Q: The target is a PX domain containing protein from Parabasalia.

Target sequence: MNIPISNLSQKKQAQLQLSNVIPPMYISIESYNYESSVKAVVYEIEVGIQNNQMVSTHVIHRRFSAMKTFDTQIRSQFGDSHYLLSFPPKTLFPNTSKAFLEQRSEQLQKYLANLVKIPGLSSSPTFTQFFEIDDSALSDM

Starting binder: HMTPEEIKYDTLYAAALAEFMEDIIEEMKEIIANPGGNPEKKLKALQAQYDAIEKAYKKTVKRLAQ

Modelled complex:
Amino acid sequence: MNIPISNLSQKKQAQLQLSNVIPPMYISIESYNYESSVKAVVYEIEVGIQNNQMVSTHVIHRRFSAMKTFDTQIRSQFGDSHYLLSFPPKTLFPNTSKAFLEQRSEQLQKYLANLVKIPGLSSSPTFTQFFEIDDSALSDM
Amino acid sequence: HMTPEEIKYDTLYAAALAEFMEDIIEEMKEIIANPGGNPEKKLKALQAQYDAIEKAYKKTVKRLAQ
């Protein structure tokens, strides 16, 4: 989907403004739901890629464990970057179901929002394949 | 009895805890296959974490069954 930058939420616009990857991008968790076919929590993640004053958006679906595997792989390449935050731990705090799930979603969102600040990340096939970013969107990257 | 929202969040919570348990089992397998230094301490810590998560998982499943 292709929309004007001005139509984005303030959070998404801020990610674009602070993005150090080329082209500028945002990665936003839109929701999480139980997916009965895989019996897991599945995060709906929107990826936005800036082209001039427009943003090309697409949605991917990922489990926590898939994002943890991605972190392990990308950390071998970019582990020295201050923008590669620690991946959220397996903790039981907070101790209510809703509070736990909301906090984990927020921690994952913070982790994902900082990824786009890592210089050179969009050149990594690990990154582009995990976020389903097409070479045409990268324009000679 | 549980509201639809409570059912939703307990279902998500149970799924998240099950995923944590799966991850811990895989981590234990890796340590057993490649022990490195002091595998017994690492496995003991992972077992304690697994037991706490499993306890929470069983409570959550029990709530959903009622």
């Amino acid at each position: 989907m292709n929309i004007p930058i001005s139509n984005l939420s303030q959070k998404k616009q801020a990610q674009l403004q602070l993005s150090n990857v080329i082209p500028p991008m945002y990665i936003s968790i839109e929701s999480y739901n139980y997916e009965s076919s895989v019996k897991a929590v599945v995060y709906e993640i929107e990826v936005g890629i800036q082209n001039n004053q427009m943003v090309s958006t697409h949605v991917i679906h990922r489990r926590f464990s898939a994002m943890k595997t991605f972190d392990t792989q990308i950390r071998s390449q970019f582990g020295d970057s201050h923008y590669l935050l620690s991946f959220p731990p397996k903790t039981l705090f907070p101790n209510t179901s809703k509070a736990f799930l909301e906090q984990r979603s927020e921690q994952l969102q913070k982790y994902l929002a900082n990824l786009v600040k890592i210089p050179g990340l969009s050149s990594s096939p690990t990154f582009t394949q995990f976020f389903e970013i097409d070479d045409s969107a990268l324009s000679d990257m | 009895h549980m509201t639809p929202e409570e059912i939703k969040y307990d279902t998500l919570y149970a799924a998240a805890l099950a995923e944590f348990m799966e991850d811990i089992i895989e981590e234990m397998k890796e340590i057993i296959a490649n022990p490195g230094g002091n595998p017994e301490k690492k496995l003991k810590a992972l077992q304690a974490q697994y037991d706490a998560i499993e306890k929470a998982y069983k409570k959550t499943v029990k709530r959903l069954a009622q």

A: All structures and binding outcomes here are computed rather than measured.

Q: Would Tyr9Arg/Glu19Ser/Ile53Thr make the binder better?

A: Probably not; it looks far worse, with no reliable placement on the target. In the starting design, Tyr9 lies against target Tyr32, Ser97, Lys98 and Leu101, while Ile53 meets target Leu92. Glu19 forms a salt bridge with target Arg63 and hydrogen bonds with Ser65. Serine lacks that charge and reach, though any of these substitutions could be responsible.

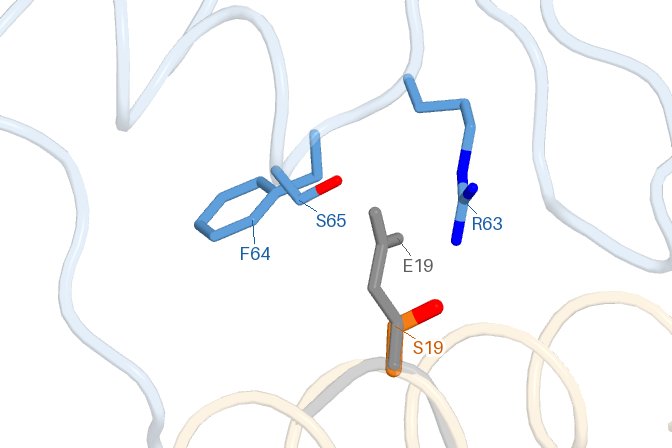
Glu19Ser, overlaid on the earlier pose near target Arg63 and Ser65, with the old side chain gray, the new orange and target residues blue. These views use one predicted model apiece and draw its polar contacts as dashes; only those that persist from model to model count as bonds in the text.

Q: True or false: the Ala16Glu variant binds less tightly than the incumbent, still the starting design.

A: False; predicted binding is roughly equal. Ala16, in the first helix, only grazes target Val41, Phe100 and Leu101. Glutamate reaches Val41 and hydrogen bonds to Tyr43, but the cost of putting charge in greasy surroundings may cancel the gain.

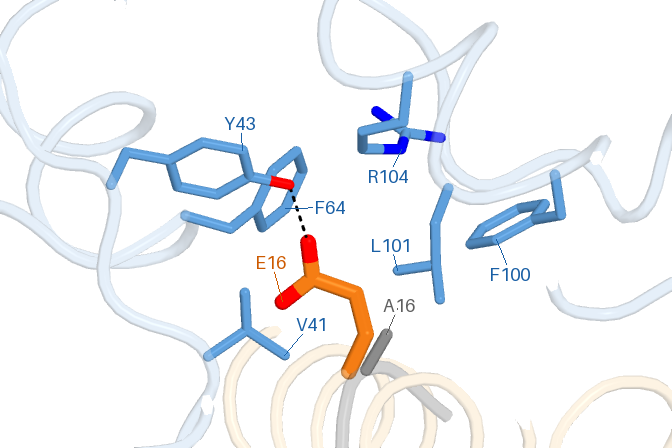
Ala16Glu among target Val41, Tyr43, Phe100 and Leu101.

Q: With Leu12Ile/Glu19Tyr/Arg63Lys, does the binder become less sticky?

A: Yes, far less in the prediction, which finds no convincing pose. Leu12 nestles among target Tyr32, Asn33, Tyr34, Val41 and Leu101, where isoleucine's earlier branching may fit poorly. Tyrosine cannot keep Glu19's salt bridge. The binder's own Arg63 only skims target Ser97, making it a weaker suspect.

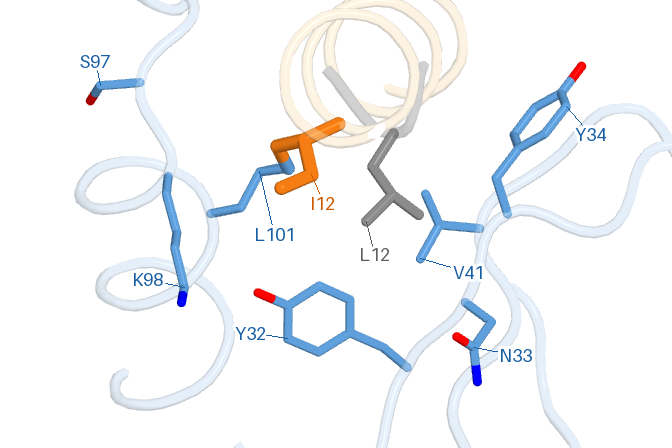
Leu12Ile beside target Tyr32, Tyr34, Val41 and Leu101.

Q: Is Ala16Leu/Phe20Trp/Asp23Glu an improvement?

A: No; predicted binding is neither better nor worse. Leu16 reaches target Phe64, and Trp20 keeps phenylalanine's partners, target Phe64, Lys90, Phe100 and Arg104. Asp23 rests against target Lys90, whereas the longer glutamate forms a salt bridge with it and hydrogen bonds to Ser65's backbone. This region apparently accepts extra bulk without rewarding it.

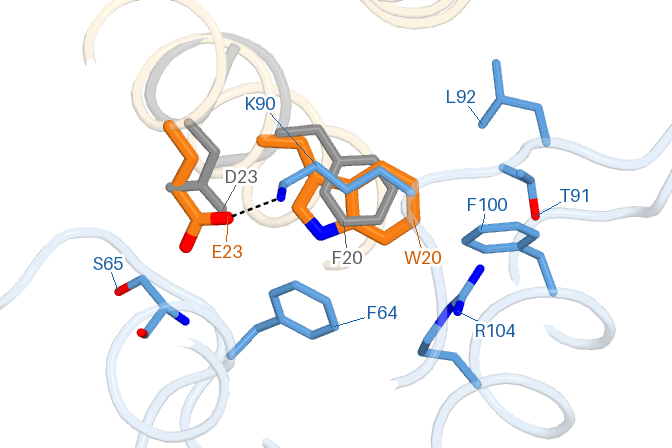
Phe20Trp/Asp23Glu near target Phe64, Ser65, Lys90 and Arg104.

Q: Would Asp10Ser/Leu17Tyr/Phe20Val hold the target more firmly?

A: No, far less firmly in the model, with no dependable pose. Asp10's hydrogen bond to target Ser97 is at risk, tyrosine adds bulk where Leu17 just brushes target Leu92, and valine is a poor helix former. Their effects cannot be separated.

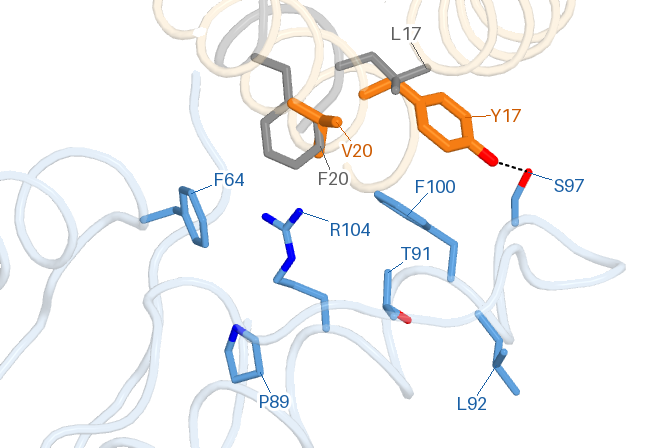
Phe20Val/Leu17Tyr near target Phe64, Leu92 and Phe100.

Q: Would Tyr9Gln/Glu19Asp/Ala52Leu make a better binder?

A: Probably not; it looks far worse, and the pose shifts. Gln9 hydrogen bonds to target Ser97 but gives up tyrosine's packing. The shorter Asp19 keeps the bridge to target Arg63 yet loses the bonds to Ser65, suggesting that reach matters alongside charge. Leu52, like alanine, hardly meets the target. Binder Glu5 and Asp10 also lose their bonds to target Lys98 and Ser97, respectively.

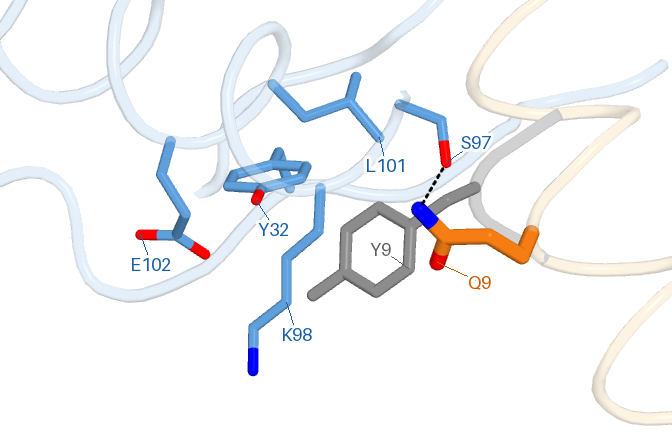
Tyr9Gln beside target Tyr32, Ser97, Lys98 and Leu101.

Q: True or false: Leu12Ala/Glu26Asp/Arg63Lys binds less tightly than the incumbent.

A: True, far less tightly by prediction. Ala12 only grazes target Tyr34, Val41 and Leu101, and binder Tyr9 and Ala15 lose contact with target Tyr32 and Ala40, respectively. Binder positions 26 and 63 contribute little contact before or after, so the underfilled hydrophobic site is the likeliest cause.

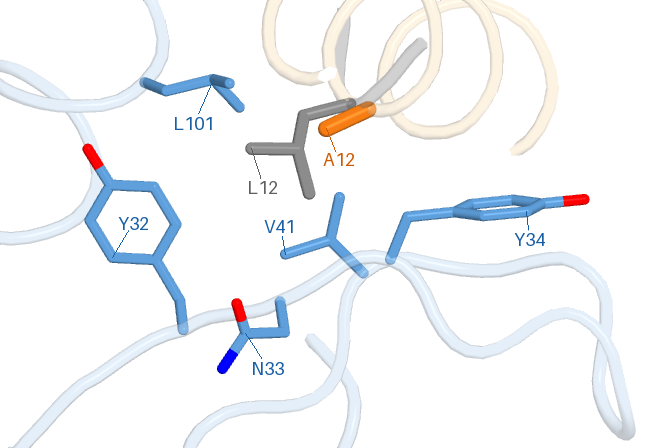
Leu12Ala among target Tyr32, Tyr34, Val41 and Leu101.

Q: Does Tyr9Arg/Leu12Phe/Glu19Met make the binder less sticky?

A: Yes, it is predicted to be far less sticky, and no trustworthy pose emerges. Arginine brings positive charge near target Lys98, phenylalanine may crowd leucine's niche, and methionine has glutamate's length without its attraction to target Arg63. Each is a plausible cause.

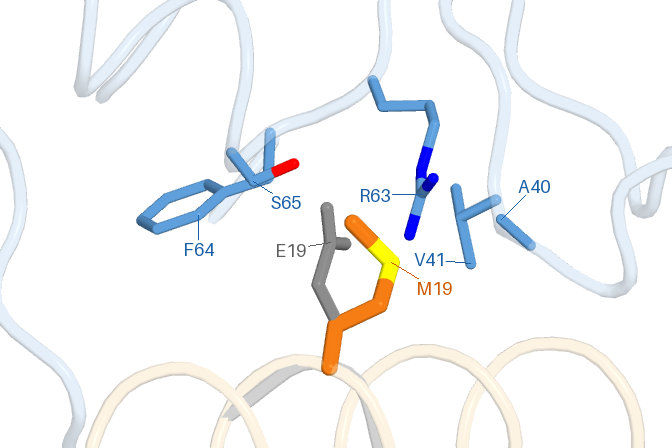
Glu19Met, overlaid on the earlier pose near target Arg63 and Ser65.

Q: Does Glu5Arg/Tyr9Arg/Ala56Val improve binding?

A: No, the model shows a large regression and cannot place the binder reliably. Glu5 normally pairs with target Lys98, so arginines at 5 and 9 may turn attraction into repulsion. Valine also enlarges position 56, on the second helix, where alanine already meets target Leu92.

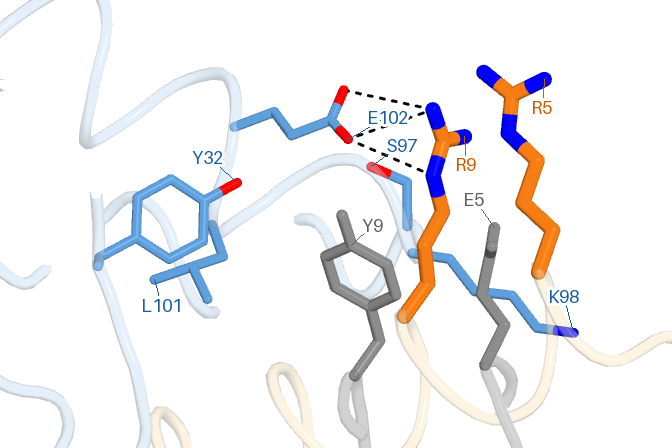
Tyr9Arg/Glu5Arg near target Tyr32, Lys98 and Glu102.

Q: Would Glu19Tyr/Ile24Met/Gln49Met give a firmer hold?

A: No, a far weaker one is expected, with no credible pose. In the incumbent, Ile24 leans on target Lys90 and Gln49 hydrogen bonds to its backbone, which methionine's side chain cannot mimic. Every replacement of Glu19 so far accompanies a large decline, although always alongside other substitutions.

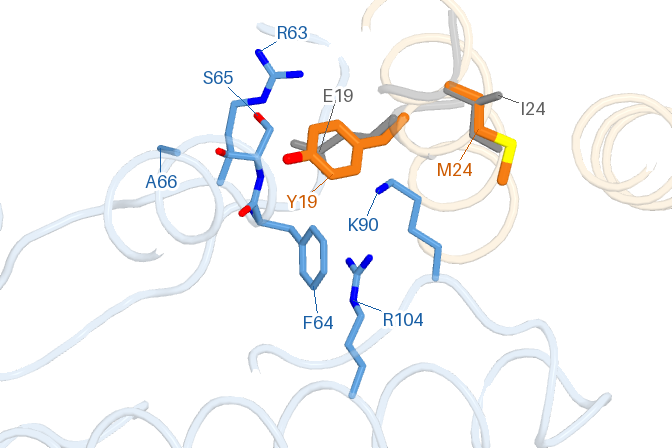
Glu19Tyr/Ile24Met, overlaid on the earlier pose near target Arg63, Ser65 and Lys90.

Q: Would Phe20Pro make the binder better?

A: Probably not; it looks worse. Of phenylalanine's partners, proline keeps only target Lys90, and binder Asp23 and Gln49 lose their contacts with that lysine. Proline lacks the backbone hydrogen a helix needs, so local distortion may be the trouble.

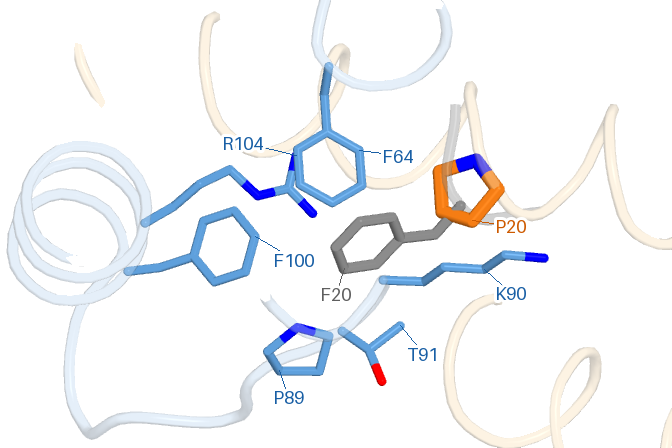
Phe20Pro near target Phe64, Lys90, Phe100 and Arg104.

Q: True or false: Lys8Tyr/Leu12Met/Glu26Lys binds less tightly than the incumbent.

A: False; it is predicted to bind more tightly and becomes the incumbent. Lys8 has no lasting target contact, whereas tyrosine lies against target Asn33 and hydrogen bonds to it. Flexible Met12 retains all of leucine's partners, and position 26 stays clear of the target. Tyr8 is an appealing explanation, but its contribution is not isolated.

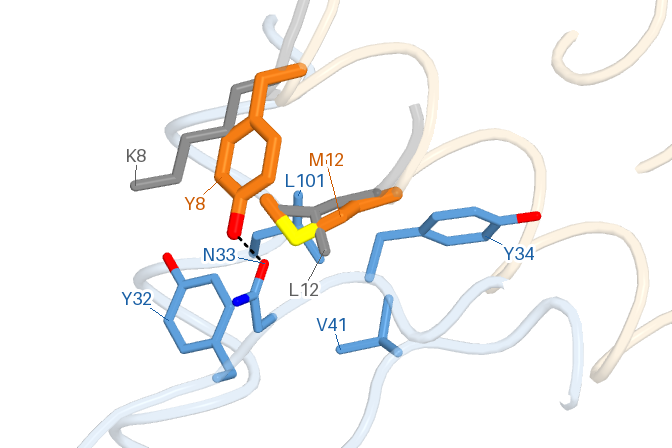
Leu12Met/Lys8Tyr beside target Tyr32, Asn33 and Tyr34.

Q: Does adding Phe20Asp make this new incumbent less sticky?

A: No, the model makes it stickier, and the substitution is carried forward. Aspartate gives up the ring's contacts with target Phe64 and Phe100, stays against Lys90 and forms a salt bridge with Arg104. Those basic neighbors apparently suit an acid better than an aromatic ring. Binder Gln49 meanwhile trades its bond to target Lys90 for contact with Thr91.

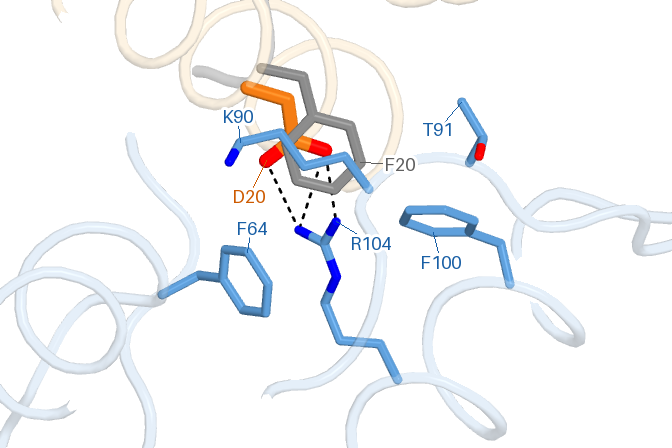
Phe20Asp near target Phe64, Lys90, Phe100 and Arg104.

Q: Is Tyr9Phe/Tyr13Phe/Glu27Leu an improvement?

A: No, a large predicted regression, in a different pose. Position 9 leaves target Tyr32, Lys98 and Leu101 for a surface including Phe70 and Phe130. Position 13 moves from target Ser97 and Phe100 to Arg62, Ala66 and Phe130. Leu27 meets target Ala40, whereas glutamate skims Lys68 and Lys90. Losing polar groups may favor a competing orientation, but the contacts do not identify the cause.

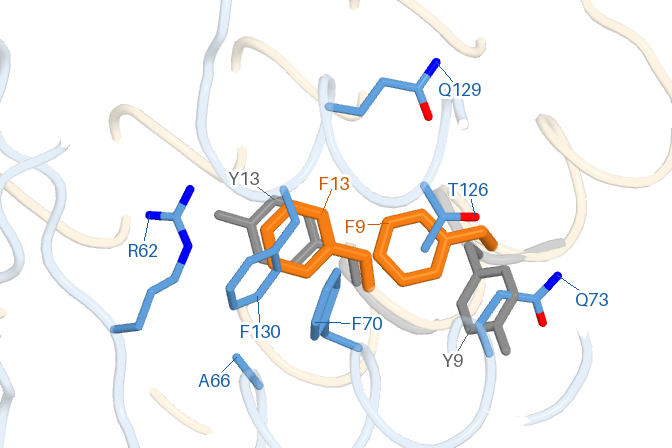
Tyr9Phe/Tyr13Phe near target Arg62, Phe70 and Phe130, with the old binder overlaid on the new pose.

Q: Would Lys44Glu hold the target more firmly?

A: No, about as firmly in the prediction. Neither side chain at this second-helix position keeps contact with the target, which probably explains why reversing the charge matters so little.

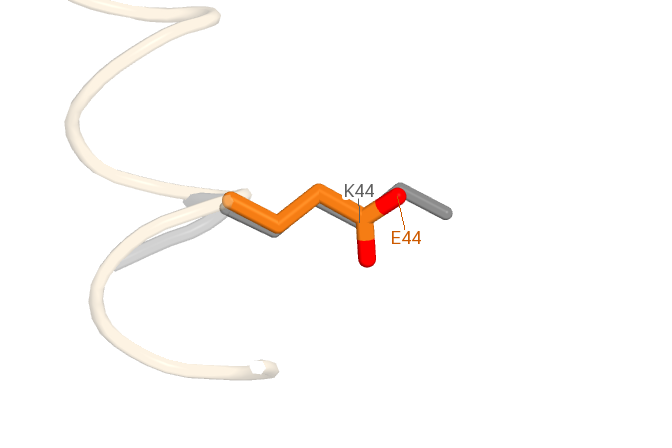
Lys44Glu, with no target residue close enough to draw.

Q: Would Tyr13Ala make the binder better?

A: Probably not; it looks unchanged. Alanine still meets target Ser97 and Phe100, while binder Ala16 and Leu17 gain contact with Phe100, and Tyr9 with Ser97. These neighbors may compensate for the missing ring.

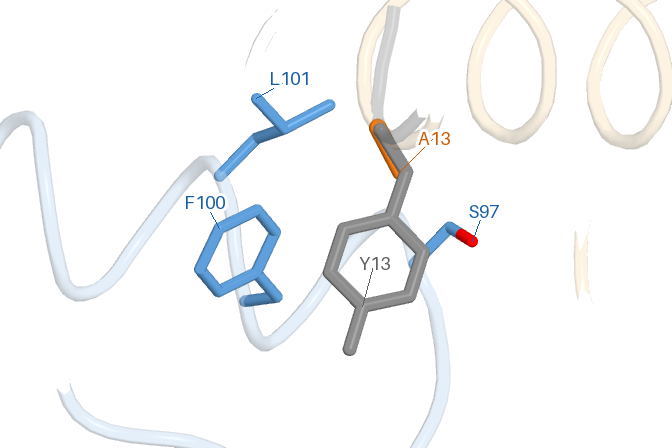
Tyr13Ala beside target Ser97, Phe100 and Leu101.

Q: True or false: Tyr9Leu binds less tightly than the incumbent.

A: False; computed binding is roughly equal. Leucine keeps contact with target Lys98 but loses Tyr32 and Leu101, and binder Glu5 loses its salt bridge. The contacts do not explain this tolerance, but neither the ring nor that bridge appears essential.

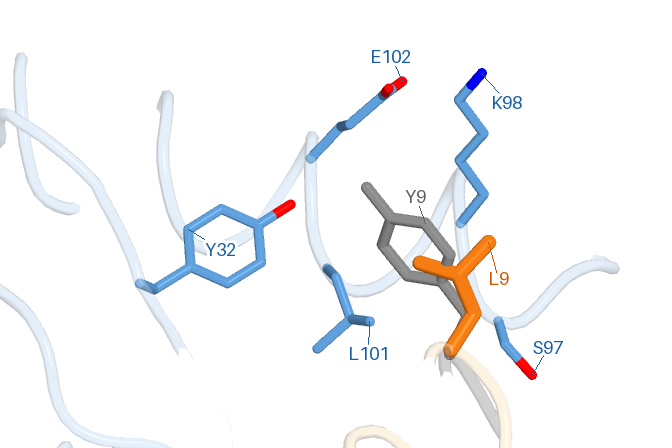
Tyr9Leu beside target Tyr32, Lys98 and Leu101.

Q: Which design is best overall?

A: The one carrying Lys8Tyr/Leu12Met/Phe20Asp/Glu26Lys, predicted to bind far better than the start, with a confidently modelled interface.

Final binder: HMTPEEIYYDTMYAAALAEDMEDIIKEMKEIIANPGGNPEKKLKALQAQYDAIEKAYKKTVKRLAQ

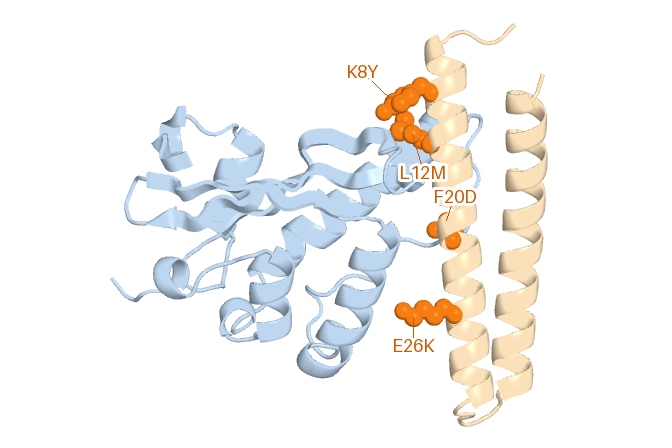
The final complex, with the target pale blue, the binder pale orange and side chains that differ from the start as orange spheres.

Q: What does this target want from a binder?

A: The predictions favor an interface carried mainly by the binder's first helix, with a hydrophobic stretch followed by an acidic one. Position 12 suits methionine or leucine, filling the site around target Tyr32, Tyr34, Val41 and Leu101. Tyrosine at 8 adds hydrogen bonds to target Asn33 and the backbone of Tyr34. Further along, Glu19 engages target Arg63 and Ser65, Asp20 pairs with Arg104, and Asp23 with Lys90. The acid at 20 is the only gain traced to a single substitution.

Binder position 9 accepts tyrosine or leucine, 13 tyrosine or alanine, and 16 and 44 tolerate change without benefit. The predictions disfavor proline at 20. On the less certain evidence of combined substitutions, they also argue against replacing Glu19, putting alanine, isoleucine or phenylalanine at 12, or placing arginine near target Lys98.